# An antibody Fv against an archaeal HicB-like antitoxin

The surface covered by this binder ran from a set of β-strands, across short loops, to a helical stretch, mixing hydrophobic side chains with glutamates. It belongs to a HicB-like antitoxin domain-containing protein from an unclassified Candidatus Bathyarchaeota archaeon.

Target sequence: MGGVMVKVKGLKLTVVLREEEEGGYSAQCLELPGCISEGETREETLANIREAIEGYLEAFPEELDQLMRKKELVGDNCLRSYHPFLGVKSLRL

Starting Fv: VH: EVQLQQSGPELVKPGASVKISCKASGYTSVSSTMNWVKQSHGKSLEWIGDIDTSTGKTSYNQKFKARATLTVDKSSSTAYMELRSLTSEDSAVYYCVKRYKVGLPDIDRGVWGTGTTVTVSS VL: DIVMTQSPASLAVSLGQRATISCRASKSLKRRSFNVLHWYQQKPGQPPKLLIYLADSLKSGVPVRFSGSGSGTDFTLNIHPVEEEDVATYYCQHNEESGMTFGSGTKLEIK

Co-folded model of the target and the binder:
Amino acid sequence: MGGVMVKVKGLKLTVVLREEEEGGYSAQCLELPGCISEGETREETLANIREAIEGYLEAFPEELDQLMRKKELVGDNCLRSYHPFLGVKSLRL
Amino acid sequence: EVQLQQSGPELVKPGASVKISCKASGYTSVSSTMNWVKQSHGKSLEWIGDIDTSTGKTSYNQKFKARATLTVDKSSSTAYMELRSLTSEDSAVYYCVKRYKVGLPDIDRGVWGTGTTVTVSS
Amino acid sequence: DIVMTQSPASLAVSLGQRATISCRASKSLKRRSFNVLHWYQQKPGQPPKLLIYLADSLKSGVPVRFSGSGSGTDFTLNIHPVEEEDVATYYCQHNEESGMTFGSGTKLEIK
């Protein structure tokens, strides 16, 4: 599960890479719907999504405010009840 | 959020030209295009063309290419659309739409201007 | 060129009921795993406002009673429950790298 961490005002953002059937790669930032990039290599694609994330947050600053608010509500320990052999379960706090 | 303020309404005679402005408020370094869209009363929307706000490169809908000219003034963050040889069929509301080249540009969602009403009357 | 046809052209729905608006494209709007189809709401005298992007993603601040679905050439906007402020014209919209295409539009009224 290769992730690239992009920090913007203390936020950690999750990037998911996918190798495409026709060759090359695509990447998506899970926290920013529609923030997608592509490239010929893994390294190129990661550089492209990093640039796209920065552009997305600059163009749509209200999305940054919402991400900052979610970080304050959820905190760093939101996934405490994970069992690797049974998969991800619903969290109980 | 970027806001796009367009120039006010225009009343013009057939055969004349009109030049509409679209000023972006707020800063962004993100590569973008300014698009122009026509909406005639009671009809759908029709794309006129776009201009890359950093390079000035233009593309036009073939229907408008002979009569439309898109320009930008980078120093004022203002885009312009000039439409020449006006007829009554050009009476419409004209919108600017800023599209950002974030990731895959064709997936991008645009930000719309306030609209400029053009009335062509004899 | 892509042609997008909406149906119905107009729709009258009682408050609290479901409105369903269809958009059909003359060719697939799919780019990799994404459907490049957006839904806009336009009220008289105002510019269009984005509701749904990439077929089914809700824009921030839009009520959850709006939803989108579909893939390829056939797309649907649902409004449930319909409220008074939903009186508007709705457009589907497609982007290419250069070019924007709009659906024929659907007027929603309260009956």
């Amino acid at each position: 599960m290769g992730g690239v961490m992009v920090k913007v005002k203390g936020l950690k953002l999750t990037v998911v890479l996918r190798e495409e059937e026709e060759g090359g790669y695509s990447a998506q930032c899970l926290e920013l719907p529609g923030c997608i990039s592509e490239g010929e290599t893994r390294e190129e694609t990661l550089a492209n999504i990093r640039e796209a994330i920065e552009g997305y947050l600059e163009a749509f600053p209200e999305e940054l405010d919402q991400l900052m608010r979610k970080k304050e509500l959820v905190g760093d320990n939101c996934l405490r009840s994970y069992h690797p052999f049974l998969g991800v379960k619903s969290l109980r706090l | 959020e970027v806001q796009l303020q367009q120039s006010g309404p225009e009343l013009v005679k057939p055969g004349a030209s009109v030049k509409i402005s679209c000023k972006a408020s707020g800063y962004t370094s993100v590569s973008s295009t300014m698009n122009w869209v026509k909406q005639s009363h009671g009809k759908s929307l029709e794309w006129i063309g776009d201009i890359d706000t950093s390079t000035g490169k233009t593309s036009y809908n073939q229907k408008f290419k002979a009569r439309a000219t898109l320009t930008v003034d980078k120093s004022s963050s203002t885009a312009y659309m000039e439409l020449r040889s006006l007829t009554s069929e050009d009476s419409a509301v004209y919108y600017c739409v800023k599209r950002y080249k974030v990731g895959l540009p064709d997936i991008d969602r645009g930000v719309w201007g306030t609209g400029t009403t053009v009335t062509v009357s004899s | 060129d892509i042609v997008m046809t909406q149906s119905p052209a107009s729709l009258a729905v009682s408050l609290g009921q479901r409105a369903t608006i269809s958009c059909r494209a003359s060719k697939s709007l799919k780019r990799r795993s994404f459907n490049v189809l957006h839904w806009y709401q336009q009220k008289p005298g105002q510019p269009p406002k984005l509701l749904i992007y990439l077929a089914d993603s809700l824009k921030s601040g839009v009520p959850v009673r709006f939803s989108g679905s579909g893939s390829g050439t056939d797309f649907t906007l649902n409004i449930h429950p319909v409220e008074e402020e939903d009186v508007a014209t709705y457009y589907c919209q497609h982007n290419e790298e250069s070019g924007m295409t709009f659906g024929s539009g659907t007027k929603l009224e309260i009956k």

Numbering is sequential along each chain and follows no antibody scheme. Nothing was measured in a lab: the structures were predicted, and each effect was called from a computed assessment of the interface. Every variant was built from and compared with the best design so far, called the reference.

## CDR-H3 between the strand and the helix

The first variant was heavy-chain Gly103→Glu + Val111→Met. Gly103 had grazed target Ile36, Ser37 and Ala52, and Val111 had only brushed target Phe60. Predicted affinity was lower, so the starting design remained the reference. The complex could not be modelled with confidence. A glutamate may have been hard to accommodate so close to the target, with its Glu38 nearby, but the methionine could also have been responsible.

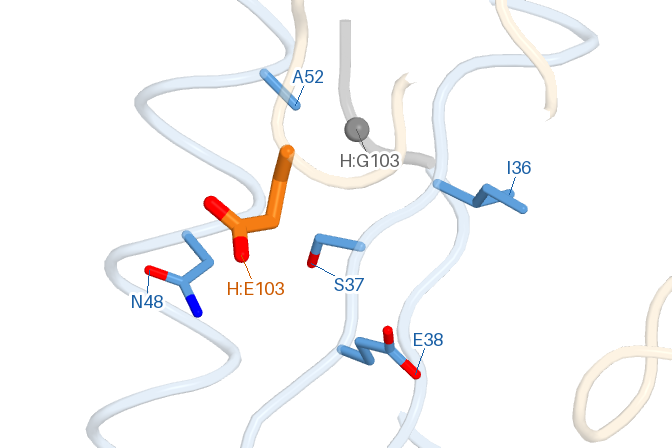
Heavy-chain Gly103→Glu near target Ile36, Ser37, Glu38 and Ala52, with the old side chain in gray, the new one in orange and target residues in blue. The close-ups each come from a single predicted structure, whose polar contacts are dashed; a bond that most other predictions lack is treated as absent in the text.

Heavy-chain Tyr100→Phe removed the hydroxyl from a ring that lay against target Ala59 and Phe60. This gave a higher predicted affinity and became the reference. The phenylalanine kept the same partners, and heavy-chain Ile107 picked up a contact with target Gly34. The hydroxyl had made no hydrogen bond to the target, so a fully nonpolar side chain probably suited this patch better.

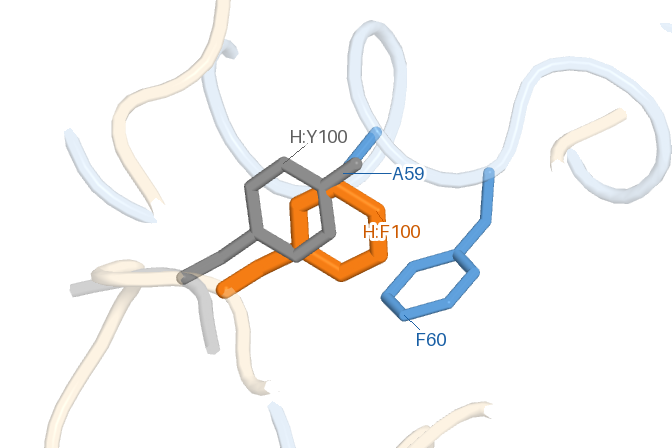
Heavy-chain Tyr100→Phe beside target Ala59 and Phe60.

Next came heavy-chain Leu104→Phe + Asp108→Glu + light-chain Ser33→Thr. Leu104 had rested on target Glu38 and formed a backbone-to-backbone hydrogen bond with target Ile36. Asp108 had no lasting contact, while Ser33 touched target Arg18 and hydrogen-bonded to target Glu20 through both backbone and side chain. Predicted affinity was far lower, and the edits were dropped. No reliable binding mode emerged. Extra bulk at two contact positions is a plausible cause, though this variant could not separate the edits.

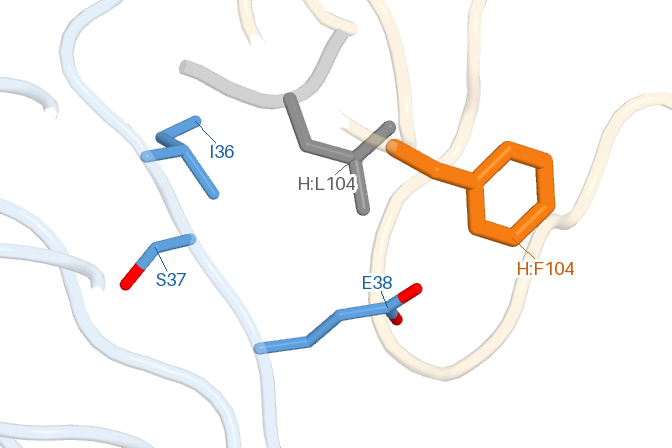
Heavy-chain Leu104→Phe near target Ile36, Ser37 and Glu38, with the variant superimposed on the reference pose.

Heavy-chain Val102→Ile added a carbon to a side chain sitting on Gly55 and Tyr56 of the target helix. Predicted affinity was about the same, and valine stayed. The isoleucine also reached target Ala52, while heavy-chain Ile107 lost its contact with Gly34. There seemed to be room for the larger residue but little to gain from it.

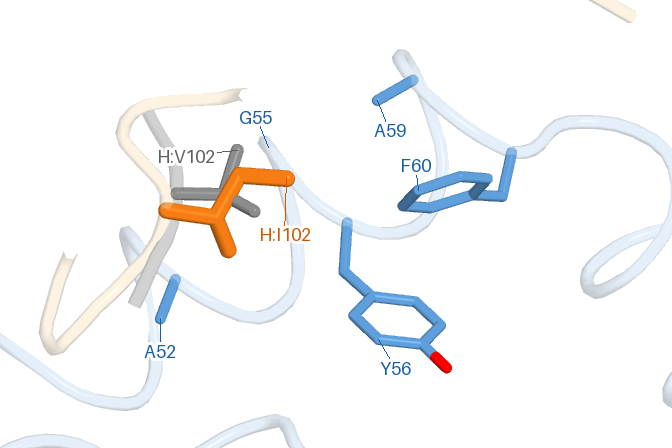
Heavy-chain Val102→Ile against target Ala52, Gly55 and Tyr56.

Heavy-chain Leu104→Ile + Arg109→Ile changed residues on both sides of the site. Leu104 had engaged target Ile36 and Glu38, and Arg109 had lain against target Phe60 while forming salt bridges with Glu62 and Glu63. The pair had lower predicted affinity and was not kept. Its placement on the target was too uncertain to read contacts from. Isoleucine branches next to the backbone, which might have disturbed the hydrogen bond at 104, and it offers no polar group at 109. Either could have mattered.

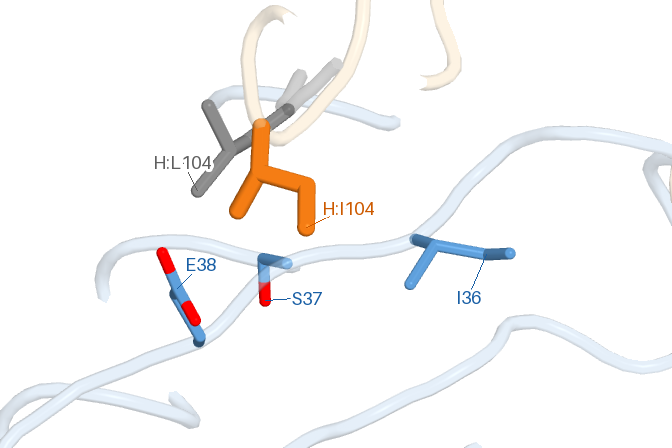
Heavy-chain Leu104→Ile near target Ile36, Ser37 and Glu38.

Heavy-chain Leu104→Phe was then tried alone, again replacing the leucine that bonded to the target's Ile36 backbone and touched Glu38. Predicted affinity came out lower, so leucine remained. The backbone bond survived and the ring packed against Ile36 and Glu38, although heavy-chain Ile107 no longer touched Gly34. The ring may have fitted the strand less comfortably than leucine. The loss was smaller than in the earlier triple variant, suggesting that the other edits had added to that one.

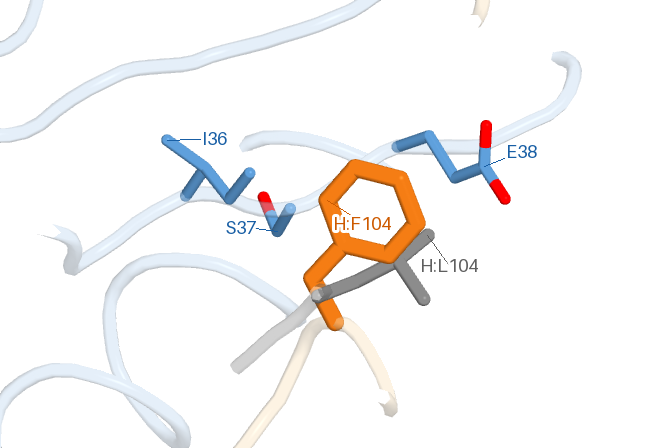
Heavy-chain Leu104→Phe on its own, beside target Ile36, Ser37 and Glu38.

## CDR-H1 and the helix face

Heavy-chain Ser29→Lys replaced a serine that hydrogen-bonded to target Glu58. The reference stood, as predicted affinity was essentially unchanged. The lysine bonded to Glu58 through its backbone and formed no salt bridge. Elsewhere, heavy-chain Ile107 lost target Gly34 and light-chain Ser33 lost target Arg18. Placing a positive charge near a glutamate evidently did not guarantee an ion pair.

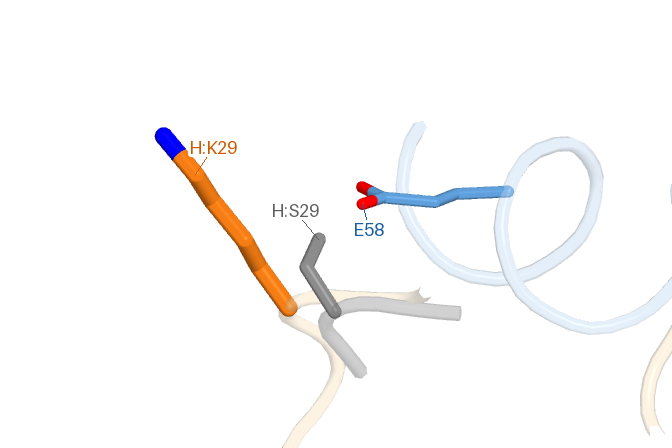
Heavy-chain Ser29→Lys next to target Glu58.

In heavy-chain Val30→Ile + Phe100→Leu, the valine had been touching target Glu58 and Ala59, and the phenylalanine Ala59 and Phe60. This combination lowered predicted affinity and was discarded. Ile30 touched Gly55 instead, and Leu100 added Tyr56 to its partners. Heavy-chain Val102 lost Tyr56, Ile107 lost Gly34, and Glu1 moved away from the like-charged target Glu62. The packing along the helix appeared to have shifted unfavorably, but neither edit could be singled out.

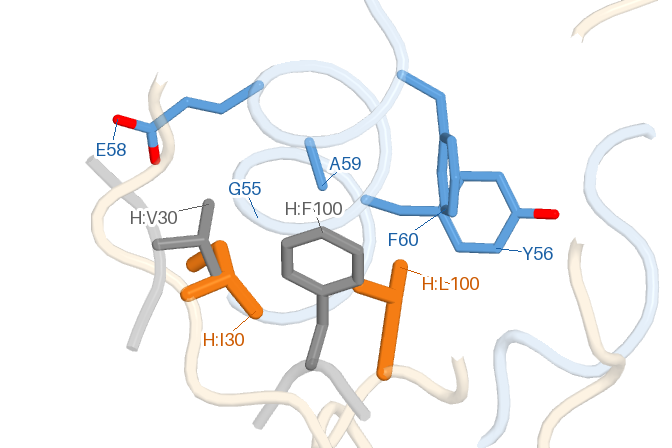
Heavy-chain Val30→Ile + Phe100→Leu along target Gly55, Tyr56, Glu58, Ala59 and Phe60.

## CDR-L1, the strands and nearby CDR-H3 charges

The next variant was heavy-chain Asp106→Gly + Asp108→Asn + light-chain Arg31→Tyr. Neither aspartate had a persistent target contact, whereas Arg31 formed a salt bridge with target Glu38. Predicted affinity was higher, and all three edits were carried forward. Tyr31 both hydrogen-bonded to Glu38 and packed against it, while Gly106 and Asn108 still made no regular contact. The tyrosine may have covered Glu38 better, or removing negative charges may have eased the approach to an acidic surface. The edits were not tested separately.

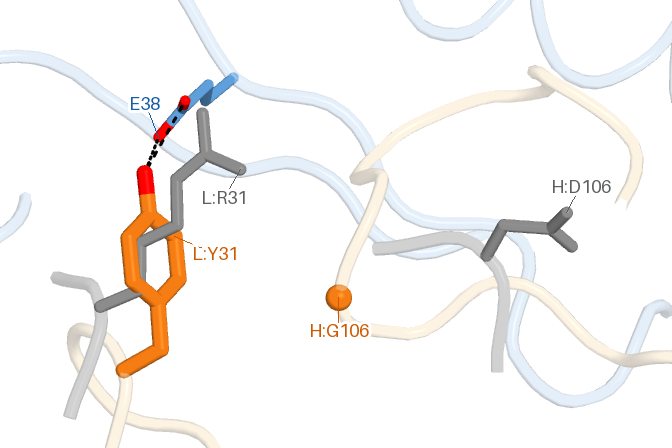
Light-chain Arg31→Tyr and heavy-chain Asp106→Gly, shown with target Glu38.

Light-chain Phe34→Met swapped out a ring that spanned target Ser26 and Ile36. With methionine, predicted affinity was lower, so phenylalanine was retained. The new side chain kept Ile36 but lost Ser26. A broad, rigid ring probably covered the neighboring strands better than a thin, flexible chain could.

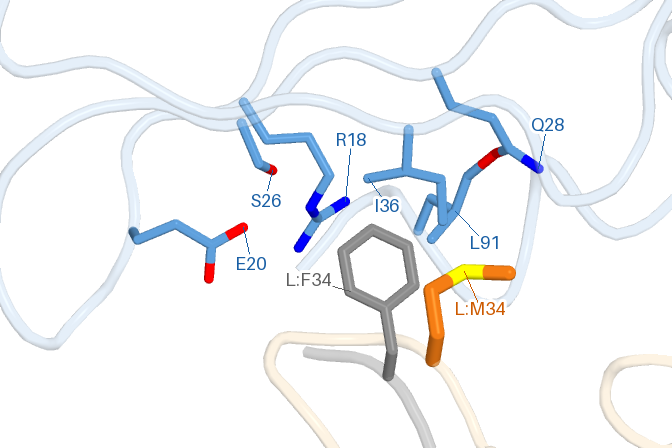
Light-chain Phe34→Met among target Arg18, Glu20, Ser26, Gln28 and Ile36.

## The helix patch and outlying loop positions

Heavy-chain Ser31→Pro + Val102→Ile paired a serine that had no consistent target contact with the valine now lying on target Ala52, Gly55 and Tyr56. Predicted affinity hardly moved, and neither edit was adopted. Pro31 stayed clear of the target, Ile102 kept the valine's partners, and heavy-chain Val111 gained a contact with target Phe60. Both edits appeared to be tolerated.

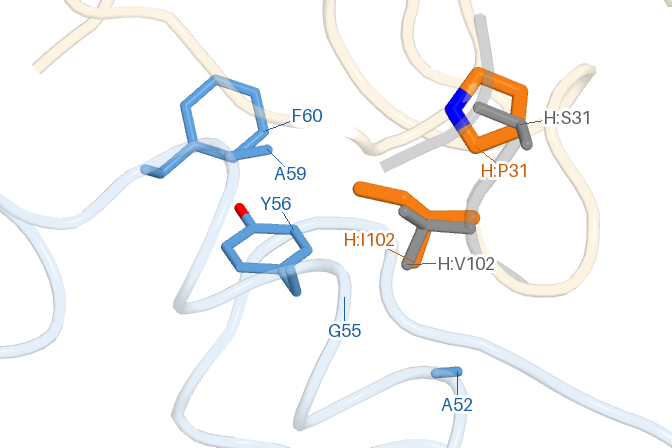
Heavy-chain Ser31→Pro + Val102→Ile, shown with target Ala52, Gly55 and Tyr56.

Heavy-chain Val102→Ile was also tried alone on this reference, at the same Ala52, Gly55 and Tyr56 patch. Once more predicted affinity was level, and valine stayed. Those contacts were preserved, and light-chain Leu54 came into contact with target Ile36. Valine and isoleucine looked interchangeable here, probably because valine already covered the useful surface.

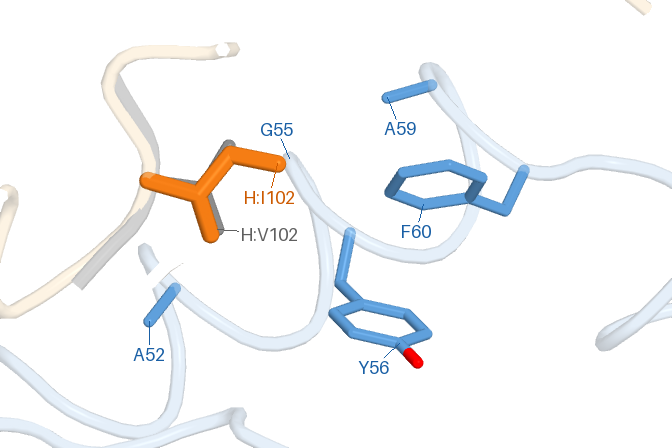
Heavy-chain Val102→Ile on its own, over target Ala52, Gly55 and Tyr56.

Light-chain Lys30→Arg altered a CDR-L1 residue with no stable target contact. It made no real difference to predicted affinity and was not kept. The arginine found no partner either, as might be expected of a swap that preserves charge outside the contact surface.

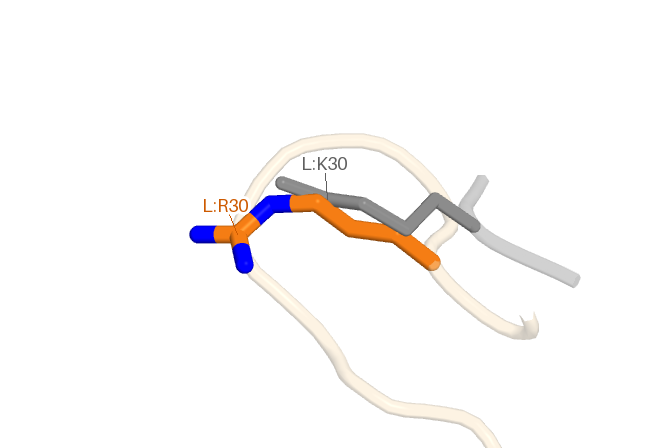
Light-chain Lys30→Arg, with no target residue close enough to be drawn.

Heavy-chain Phe100→Ile replaced the ring on target Ala59 and Phe60 with a branched aliphatic group. Predicted affinity remained about equal, leaving phenylalanine in the reference. Ile100 held both partners and added Tyr56. Heavy-chain Lys98 gained a hydrogen bond to the Ala59 backbone and a contact with Phe60, and Val2 touched target Glu62 as Glu1 moved away from it. Meanwhile, heavy-chain Val102 lost Tyr56 and Arg109 lost Phe60. These changes may have cancelled out. An aromatic ring was apparently not required, which also cautions against blaming leucine alone in the earlier pair.

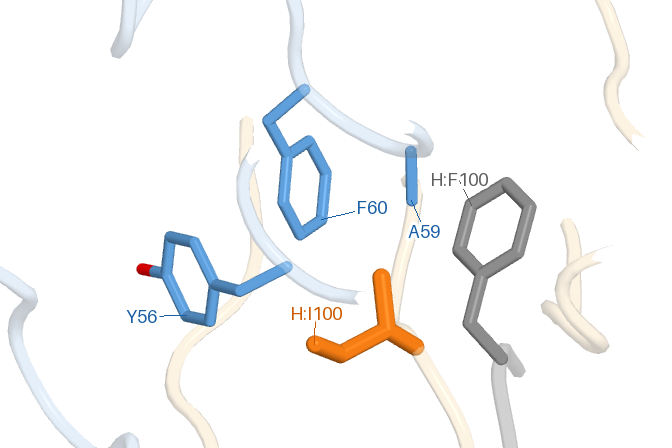
Heavy-chain Phe100→Ile against target Tyr56, Ala59 and Phe60.

## CDR-H3 and the light-chain rim

Heavy-chain Leu104→Gln put a polar amide where leucine had lain along target Ile36, Ser37 and Glu38, with its backbone bonded to Ile36. The result was a far lower predicted affinity, and leucine stayed. Glutamine still touched Ile36 and Glu38, but the Ser37 contact and the backbone hydrogen bond were gone. Leucine's hydrophobic packing probably helped hold the loop against the strand. Since phenylalanine had also fallen short, shape seemed to matter as well as hydrophobicity.

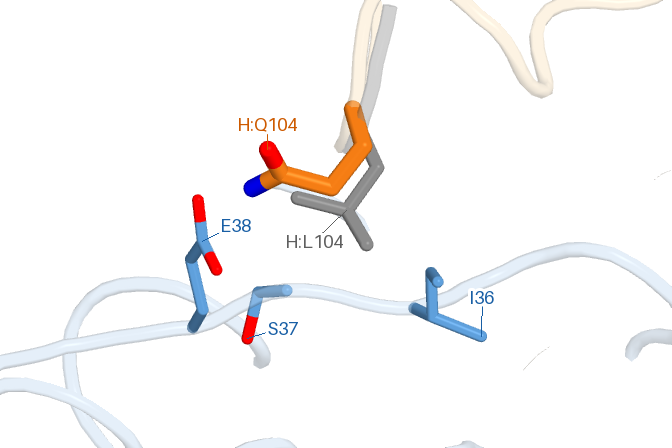
Heavy-chain Leu104→Gln beside target Ile36, Ser37 and Glu38.

Heavy-chain Ile107→Gly + Arg109→Gln shortened two CDR-H3 side chains. Ile107 had packed against target Gly34 and Ile36. Arg109 had hydrogen-bonded to target Tyr56, leaned on Phe60 and made salt bridges with Glu62 and Glu63. Predicted affinity was higher for the pair, which became the reference. Gly107 only skimmed its old partners, and Gln109 kept the Tyr56 bond and Phe60 contact without the salt bridges. Light-chain Tyr53 gained a hydrogen bond to Tyr56, light-chain Leu54 reached Ile36, and heavy-chain Val111 reached Phe60. Trimming the loop may have let its neighbors settle closer, though the credit cannot be divided between the edits.

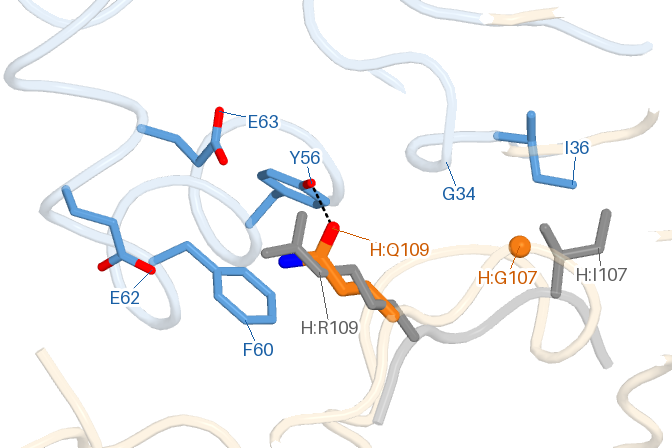
Heavy-chain Ile107→Gly + Arg109→Gln with target Gly34, Ile36, Tyr56, Phe60, Glu62 and Glu63.

Light-chain Tyr31→Ser + Ser60→Leu changed the tyrosine that bonded to and packed on target Glu38, along with a CDR-L2 serine that hydrogen-bonded to target Gln66. This variant had lower predicted affinity and was set aside. Ser31 made no lasting contact, and Leu60 traded the hydrogen bond for packing on target Gln66 and Leu67. Heavy-chain Asn108 now touched Tyr56, and Gln109 bonded to Glu63. Uncovering Glu38 is a likely cause, but the lost Gln66 bond could also have contributed.

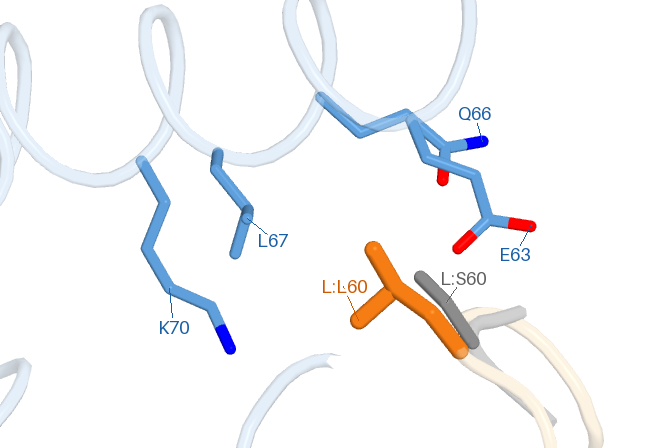
Light-chain Ser60→Leu near target Glu63, Gln66, Leu67 and Lys70.

## What this surface wants from a binder

The best design carried heavy-chain Tyr100→Phe + Asp106→Gly + Ile107→Gly + Asp108→Asn + Arg109→Gln + light-chain Arg31→Tyr. Its predicted affinity was far higher than that of the start, and its interface was modelled with confidence.

Final Fv: VH: EVQLQQSGPELVKPGASVKISCKASGYTSVSSTMNWVKQSHGKSLEWIGDIDTSTGKTSYNQKFKARATLTVDKSSSTAYMELRSLTSEDSAVYYCVKRFKVGLPGGNQGVWGTGTTVTVSS VL: DIVMTQSPASLAVSLGQRATISCRASKSLKYRSFNVLHWYQQKPGQPPKLLIYLADSLKSGVPVRFSGSGSGTDFTLNIHPVEEEDVATYYCQHNEESGMTFGSGTKLEIK

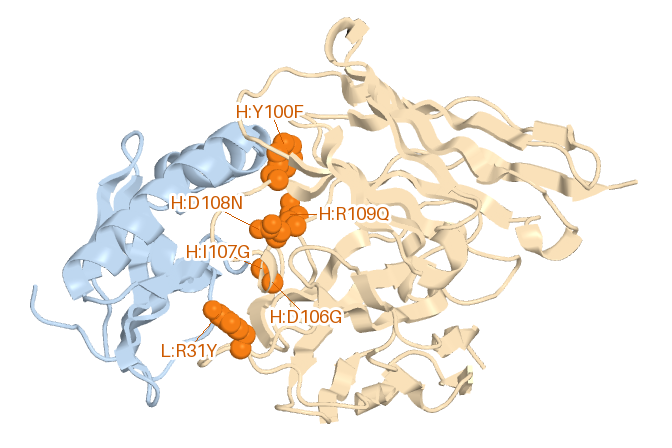
The final complex, with the target in pale blue, the binder in pale orange and side chains that differ from the start as orange spheres.

On the target's strands, the predictions favored leucine at heavy-chain 104, with its backbone bonded to Ile36, and an aromatic ring at light-chain 34 across Ser26 and Ile36. Around these, light-chain Tyr31 and Arg32 engaged target Glu38, and light-chain Ser33 bonded to target Glu20.

On the helical side, they favored nonpolar residues: phenylalanine or isoleucine at heavy-chain 100 against target Ala59 and Phe60, and valine or isoleucine at 102 over Ala52, Gly55 and Tyr56. Target Tyr56 also offered hydrogen bonds to heavy-chain Gln109 and light-chain Tyr53. A less bulky, less charged stretch at heavy-chain 106–109 was favored, though only in combined edits, and two of the gains came despite lost salt bridges.

The predictions argued against glutamine or phenylalanine at heavy-chain 104 and methionine at light-chain 34. More tentatively, since these came with other edits, they discouraged glutamate at heavy-chain 103 and serine at light-chain 31. Overall, they favored well-fitted hydrophobic side chains with hydrogen bonds around them, and showed no need to match every target glutamate with a positive charge.